# Designing a minibinder against an ArsR/SmtB family transcription factor

The target was an ArsR/SmtB family transcription factor from Alphaproteobacteria.

Target sequence: MRTPNHLVRELEADARAAADLLRVLANEHRLLVLCALRTGELSVGQLAERVGLSQSALSQHLARLRSDRIVSTRRQGQTIFYGIADPDALSLVEALAGVMQRRREGR

Starting binder: SAKEFIDEIEEVASKLQKKIDKAGEKGDIKKLKKLQDEVDEKMDKLEDKIEKSGNPSKKALEVAEDSYIDLKNAIYILLVQLQ

Modelled complex:
Amino acid sequence: MRTPNHLVRELEADARAAADLLRVLANEHRLLVLCALRTGELSVGQLAERVGLSQSALSQHLARLRSDRIVSTRRQGQTIFYGIADPDALSLVEALAGVMQRRREGR
Amino acid sequence: SAKEFIDEIEEVASKLQKKIDKAGEKGDIKKLKKLQDEVDEKMDKLEDKIEKSGNPSKKALEVAEDSYIDLKNAIYILLVQLQ
């Protein structure tokens, strides 16, 4: 799909903010966390299983994503559930999945 | 003041984190479960103190919530790994 010209001009004007958003996503483990959250909320235990990270590493990535408001939390008893809070981040993860699929197929 | 609350939050959270780390190193599941309750108790008291201060700082409340989440996650992850 071709990006409209007015959107390209707006991206150029927002280059710093766009780069900052991409910088948060530019990490394999943070991408795996966001991929796991695409379809709904998960507890920290479910994320640990899916991503295969140490406790320390997972906590740091979740803290980074929460600090940048990419994910949010909901408390339920002794458990905290994470969900994607930024629809722009969700859109980027979905677009990236499409890009990577095309790269696999277009060789 | 907001700074005084933030300093207190960070001190309490640091002490709790040390207890969590020590219990995790020992594989002490019973202590980790007790620490879940201790985190709730101590962090709820700090949050109450901030809210009742007459001019509650949103910054201090945010720091308290961030510390609470980090502590609860640290315990929960250790419990999943040890059980």
């Amino acid at each position: 799909m071709r990006t409209p010209n007015h959107l390209v001009r707006e991206l150029e004007a927002d280059a710093r903010a766009a780069a900052d958003l991409l910088r948060v996503l530019a990490n394999e483990h943070r991408l795996l966390v966001l991929c796991a959250l695409r379809t709904g909320e998960l507890s920290v235990g479910q994320l640990a299983e899916r991503v295969g990270l140490s406790q320390s590493a997972l906590s740091q990535h979740l803290a980074r994503l929460r600090s940048d408001r990419i994910v949010s939390t909901r408390r339920q008893g002794q458990t905290i559930f994470y969900g994607i809070a930024d629809p722009d981040a969700l859109s980027l993860v979905e677009a990236l999945a499409g890009v990577m699929q095309r790269r696999r197929e277009g060789r | 003041s907001a700074k005084e609350f933030i300093d207190e939050i960070e001190e309490v959270a640091s002490k709790l984190q040390k207890k969590i780390d020590k219990a995790g190193e020992k594989g002490d599941i019973k202590k980790l479960k007790k620490l879940q309750d201790e985190v709730d108790e101590k962090m709820d008291k700090l949050e109450d103190k901030i809210e009742k201060s007459g001019n509650p700082s949103k910054k201090a409340l945010e720091v308290a919530e961030d510390s609470y989440i980090d502590l609860k996650n640290a315990i929960y992850i250790l419990l999943v790994q040890l059980q």

All structures and binding effects described here were computed, and none were measured.

## Round 1: I69M

With I69M, the modelled interface deteriorated. Ile69, on the binder's third helix, had nestled against target Arg66, Thr73 and Ile80, whereas the methionine variant could not be placed reliably. Methionine is also hydrophobic, but its longer, flexible chain may have fitted this patch poorly.

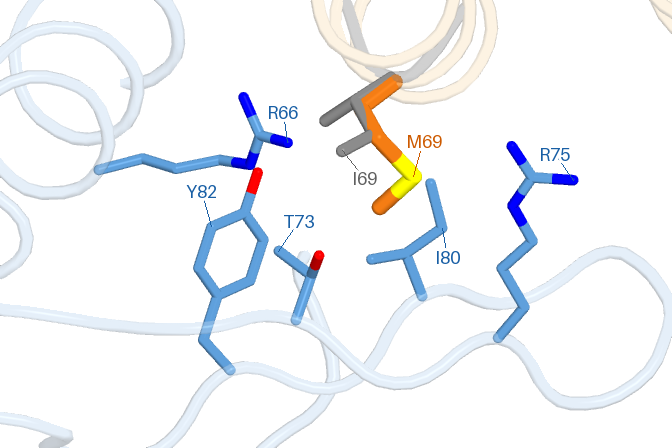
I69M overlaid on the earlier pose near target Arg66, Thr73 and Ile80, with the old side chain gray, the new one orange and target residues blue. These views use one predicted model apiece and draw its polar contacts as dashes; a bond that most other predictions lack is treated as absent in the text.

## Round 2: E65R

The mutation E65R made the modelled interface worse. Binder Glu65 had only brushed target Arg66 and Arg75, yet replacing it left the binding position uncertain. A positive charge beside two arginines was probably repelled.

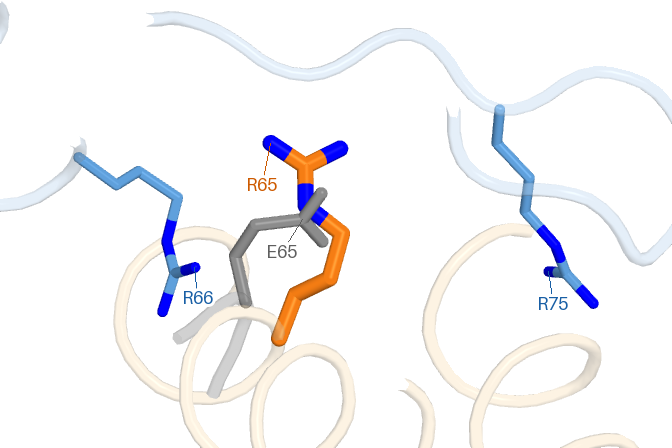
E65R beside target Arg66 and Arg75.

## Round 3: I69L

When I69L was tried, the modelled interface deteriorated, and no dependable pose replaced the contacts with target Arg66, Thr73 and Ile80. Leucine matches isoleucine in size but branches one carbon farther from the backbone, suggesting that shape mattered here.

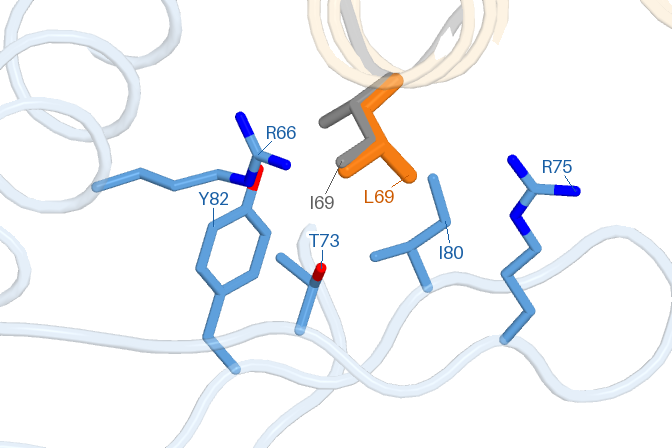
I69L overlaid on the earlier pose near target Arg66, Thr73 and Ile80.

## Round 4: I69N

I69N gave a poorer modelled interface, with no clear docking arrangement. A small polar amide was probably a weak substitute for the hydrocarbon that had covered target Thr73 and Ile80.

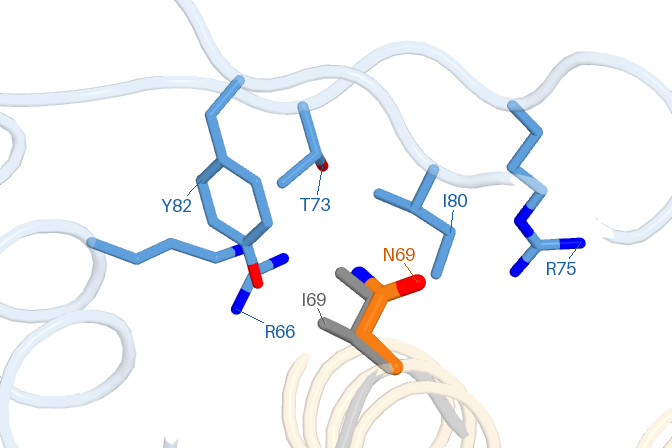
I69N overlaid on the earlier pose near target Arg66, Thr73 and Ile80.

## Round 5: L78Q

After L78Q, the modelled interface was essentially unchanged, and the starting sequence remained the working design. Binder Leu78 had grazed target Gln55, and glutamine made no lasting contact. This peripheral position on the third helix apparently contributed little.

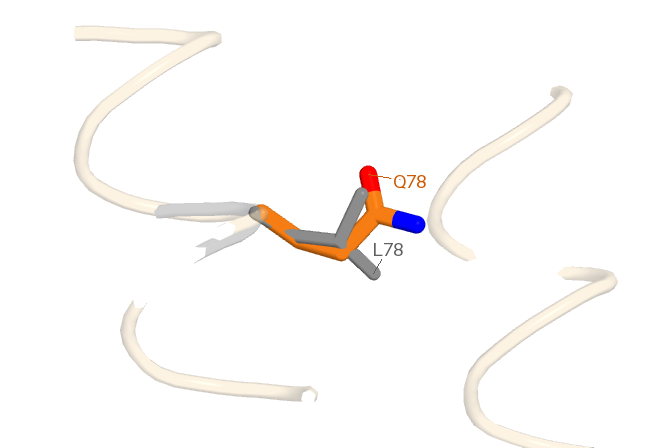
L78Q, with the old binder overlaid on the new pose and no target residue close enough to draw.

## Round 6: L78F/V80A

Under L78F/V80A, the modelled interface deteriorated. Binder Leu78 and Val80 had lightly touched target Gln55 and Gly45, respectively, and the variant had no trustworthy pose. Those faint contacts did not explain the result, and neither mutation could be singled out.

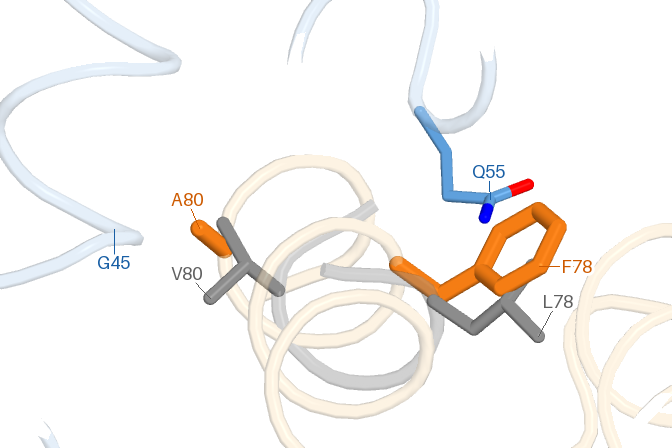
L78F/V80A near target Gly45 and Gln55.

## Round 7: E65Y/L78G

E65Y/L78G left the modelled interface about as good as before and was not adopted. Binder Tyr65 skimmed target Arg75, and binder Gly78 remained marginally in touch with target Gln55.

Elsewhere, binder Gln36 gained a hydrogen bond to target Gln78, while binder Asp40 formed a salt bridge with target Arg75 and binder Met43 leaned against that arginine. Binder Tyr68 and Ile69 lost their packing with target Arg75 and Ile80, respectively. The gains and losses may have cancelled.

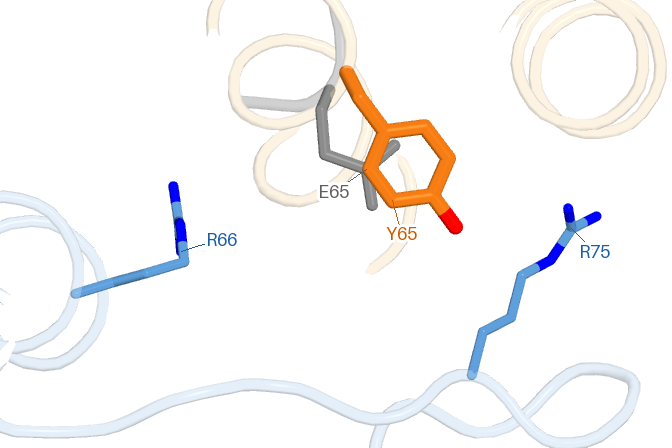
E65Y beside target Arg66 and Arg75.

## Round 8: I69H

The modelled interface deteriorated with I69H, which could not be docked with confidence. Histidine's flat, polar ring presumably matched target Arg66, Thr73 and Ile80 poorly. Polar and hydrophobic replacements alike had now fared worse, pointing to a preference for isoleucine's compact, beta-branched shape.

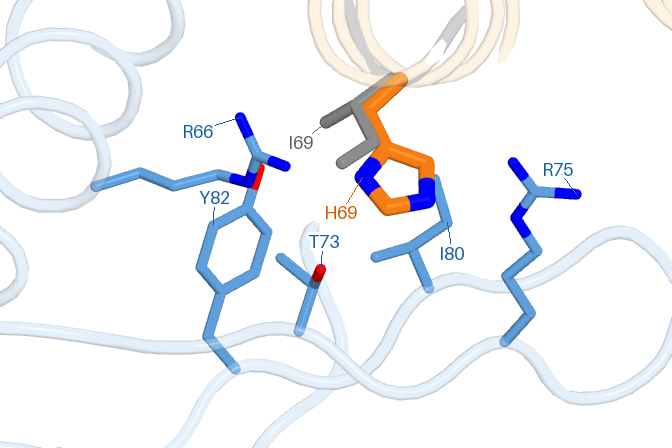
I69H overlaid on the earlier pose near target Arg66, Thr73 and Ile80.

## Round 9: D40N/V80L

Combining D40N/V80L worsened the modelled interface and left the pose unresolved. Asp40, on the binder's second helix, had hydrogen-bonded to target Gln78, while binder Val80 lay at the edge of target Gly45. Removing the charge might have weakened that bond, or leucine might have crowded the target helix, but the pair could not separate these explanations.

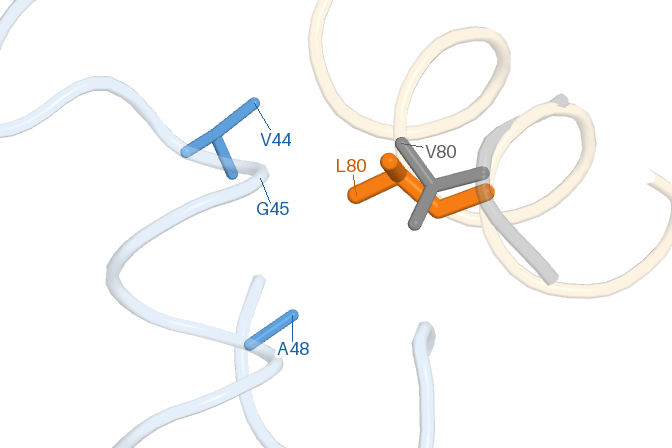
V80L overlaid on the earlier pose near target Val44, Gly45 and Ala48.

## Round 10: N73D

With N73D, the modelled interface improved, and this variant became the working design. Asn73, on the binder's third helix, had rested against target Val44 and hydrogen-bonded to target Tyr82. Aspartate kept both interactions, packed against the tyrosine as well, and added a salt bridge to target Arg66. Because the two side chains have nearly the same shape, the likely benefit was a complementary charge gained without disturbing the fit.

Binder Asp70 also paired with target Arg66, and binder Ala74 and Ile77 gained contacts with target Gln55 and Ala48, respectively. Binder Gln36 loosened its contact with target Gln78.

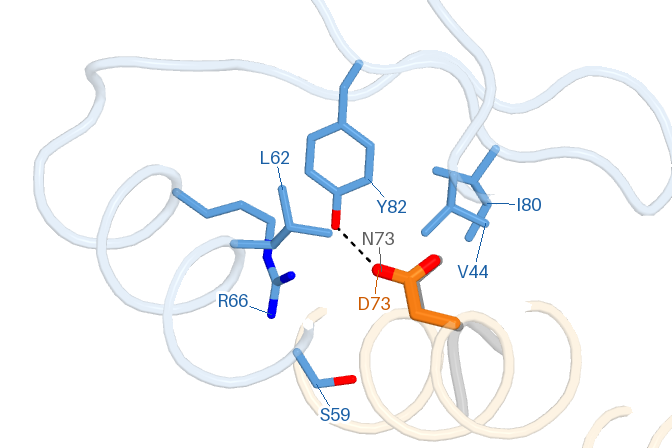
N73D among target Val44, Arg66 and Tyr82.

## Round 11: Y68E/D73M

Y68E/D73M caused the modelled interface to deteriorate sharply, leaving no credible pose. Binder Tyr68 had lain against target Arg75 and hydrogen-bonded to it. Glutamate offered a favorable charge but no ring, while methionine could not reproduce binder Asp73's polar bonds to target Arg66 and Tyr82. Either loss could have been responsible.

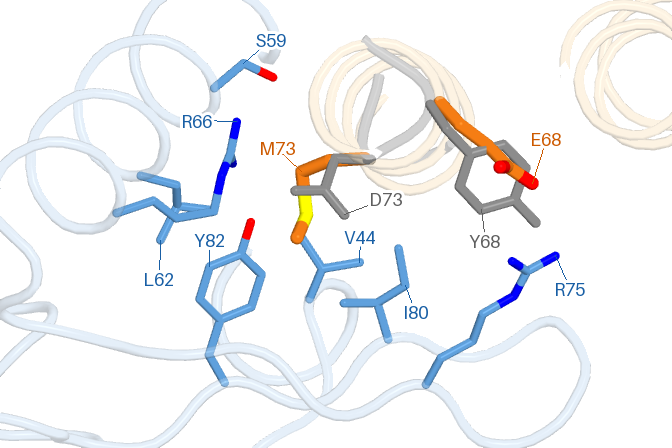
Y68E/D73M overlaid on the earlier pose near target Val44, Arg66, Arg75 and Tyr82.

## Round 12: D73I

D73I alone made the modelled interface far worse, and its placement was uncertain. Isoleucine might seem suited to target Val44, but its side chain can neither pair with target Arg66 nor hydrogen-bond to target Tyr82. The site appeared to need a small hydrogen-bond acceptor, preferably a charged one.

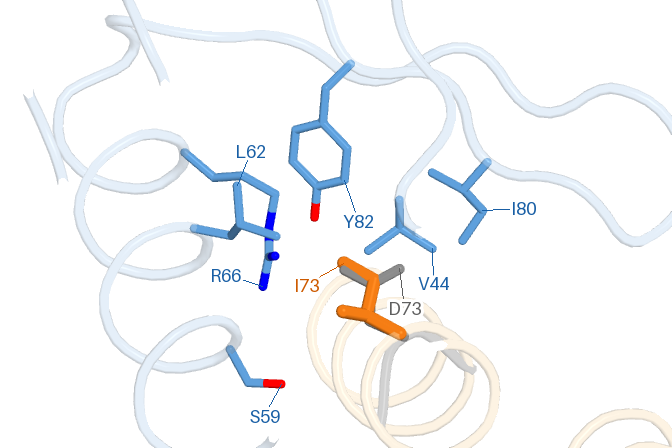
D73I overlaid on the earlier pose near target Val44, Arg66 and Tyr82.

## Round 13: Q36M/K72M

On introducing Q36M/K72M, the modelled interface improved greatly, and both mutations joined N73D in the working design. Binder Lys72 had hydrogen-bonded to target Gln78, whereas methionine settled against that residue and target Ile80. On the second helix, binder Met36 only grazed target Gln78, as glutamine had. Binder Asp37 gained a hydrogen bond to the same residue, and binder Tyr76 shifted from target Gly45 toward Gln78 and Thr79.

Exchanging a positive charge for a hydrophobic chain plausibly suited this arginine-rich face and its Ile80. However, the mutations were never tested separately, so the credit belonged to the pair.

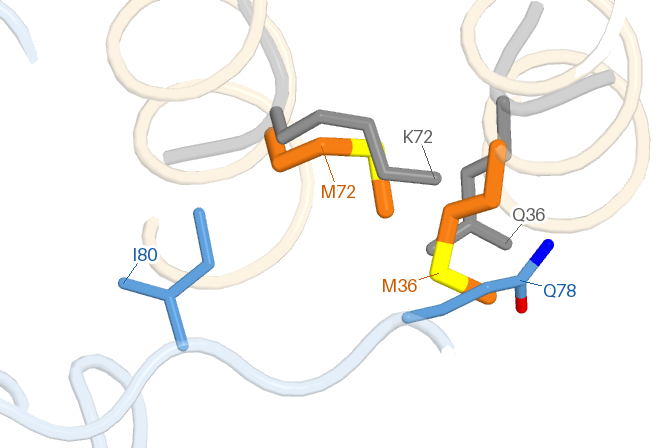
Q36M/K72M near target Gln78 and Ile80.

## Round 14: Y76N

The modelled interface improved with Y76N, which was carried into the working design. Tyr76, on the binder's third helix, had spread across target Val44, Gln78 and Thr79. Asparagine retained the valine contact and hydrogen-bonded to the backbone of Gln78 in the target's loop. Binder Val80 lost its packing against target Ala48. A well-placed backbone bond seemed to be worth more here than broad aromatic coverage.

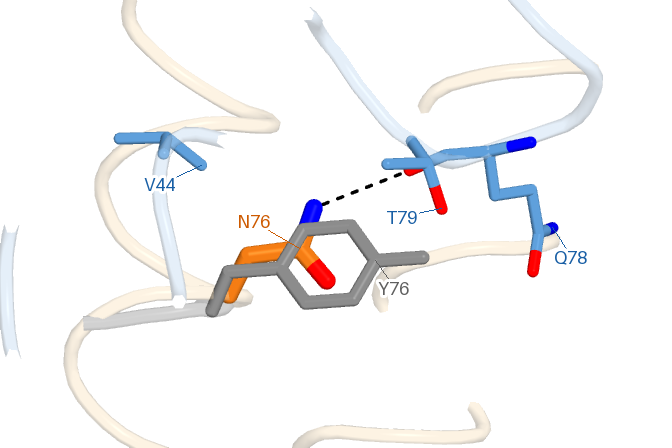
Y76N beside target Val44, Gln78 and Thr79.

## Round 15: A74L/I77V

With A74L/I77V, the modelled interface deteriorated severely. Binder Leu74 touched target Gln55, as alanine had. Binder Ile77 had reached target Val44, Ala48, Gln55 and Leu58, but the shorter valine met only Val44 and Gln55.

Farther away, binder Tyr68 lost its hold on target Arg75, and binder Asp40 traded its hydrogen bond to target Gln78 for simple contact. New packing of binder Met43 and Met72 against target Arg75 and Ile80, respectively, did not compensate. Valine may have underfilled the hydrophobic patch, or leucine may have nudged the helix out of place.

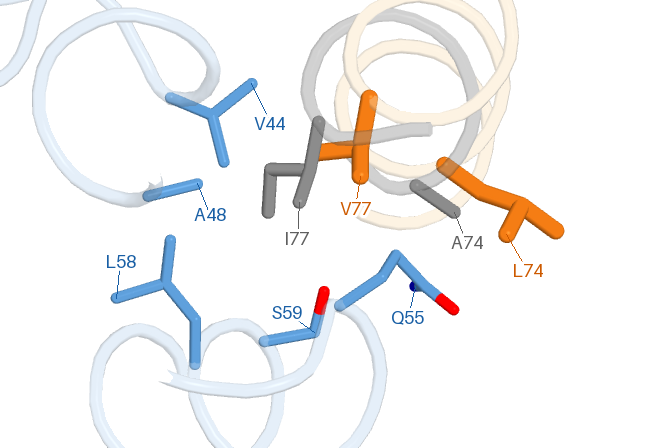
A74L/I77V among target Val44, Ala48, Gln55 and Leu58.

## Round 16: L78S

L78S made no appreciable difference to the modelled interface and was not kept. Binder Leu78 now sat against target Gln55, which serine only just reached. As in round 5, that contact appeared dispensable.

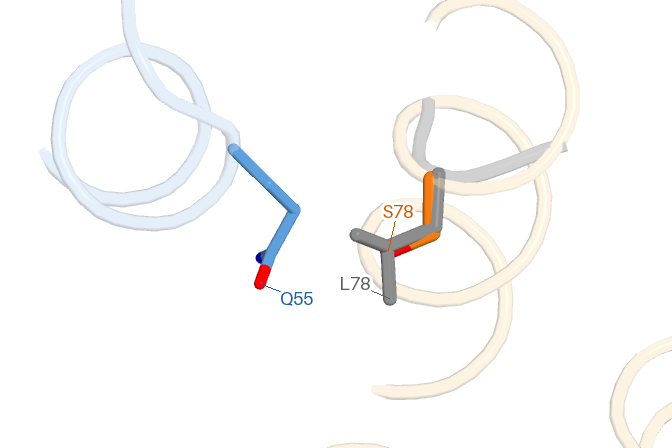
L78S beside target Gln55.

## What this target wants from a binder

The best design carried Q36M/K72M/N73D/Y76N. Its interface was confidently predicted and, in the models, far better than the starting one.

Final binder: SAKEFIDEIEEVASKLQKKIDKAGEKGDIKKLKKLMDEVDEKMDKLEDKIEKSGNPSKKALEVAEDSYIDLMDAINILLVQLQ

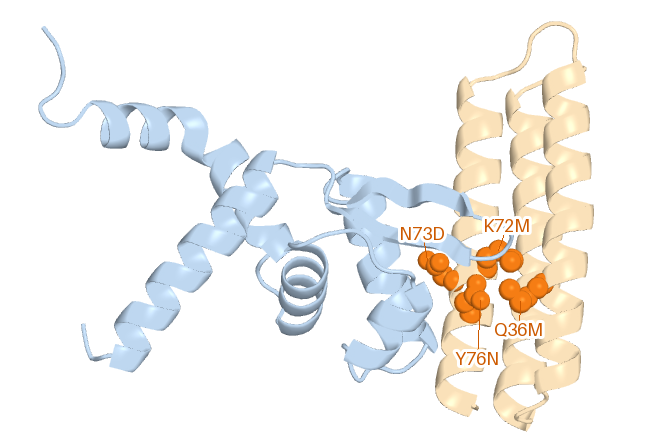
The final complex, with the target pale blue, the binder pale orange and side chains that differ from the start shown as orange spheres.

The predictions favored a third helix that combined fitted hydrophobic side chains with short polar ones. Binder Ile69 covered target Arg66, Thr73 and Ile80, and outperformed every replacement tried. Binder Asp73 linked target Arg66 and Tyr82, with binder Asp66 and Asp70 also pairing with that arginine. Binder Asn76 bonded to the backbone of target Gln78, whose other partners included binder Asp37, Asp40 and the jointly favored Met36 and Met72.

Evidence from paired mutations, which was less certain, supported keeping binder Tyr68 against target Arg75, Ile77 reaching target Ala48 and Leu58, a small residue at binder position 74, and valine at 80. Binder position 78 tolerated glutamine or serine without benefit. The predictions argued against a positive charge at binder position 65, a reshaped side chain at 69 and a hydrophobic residue at 73.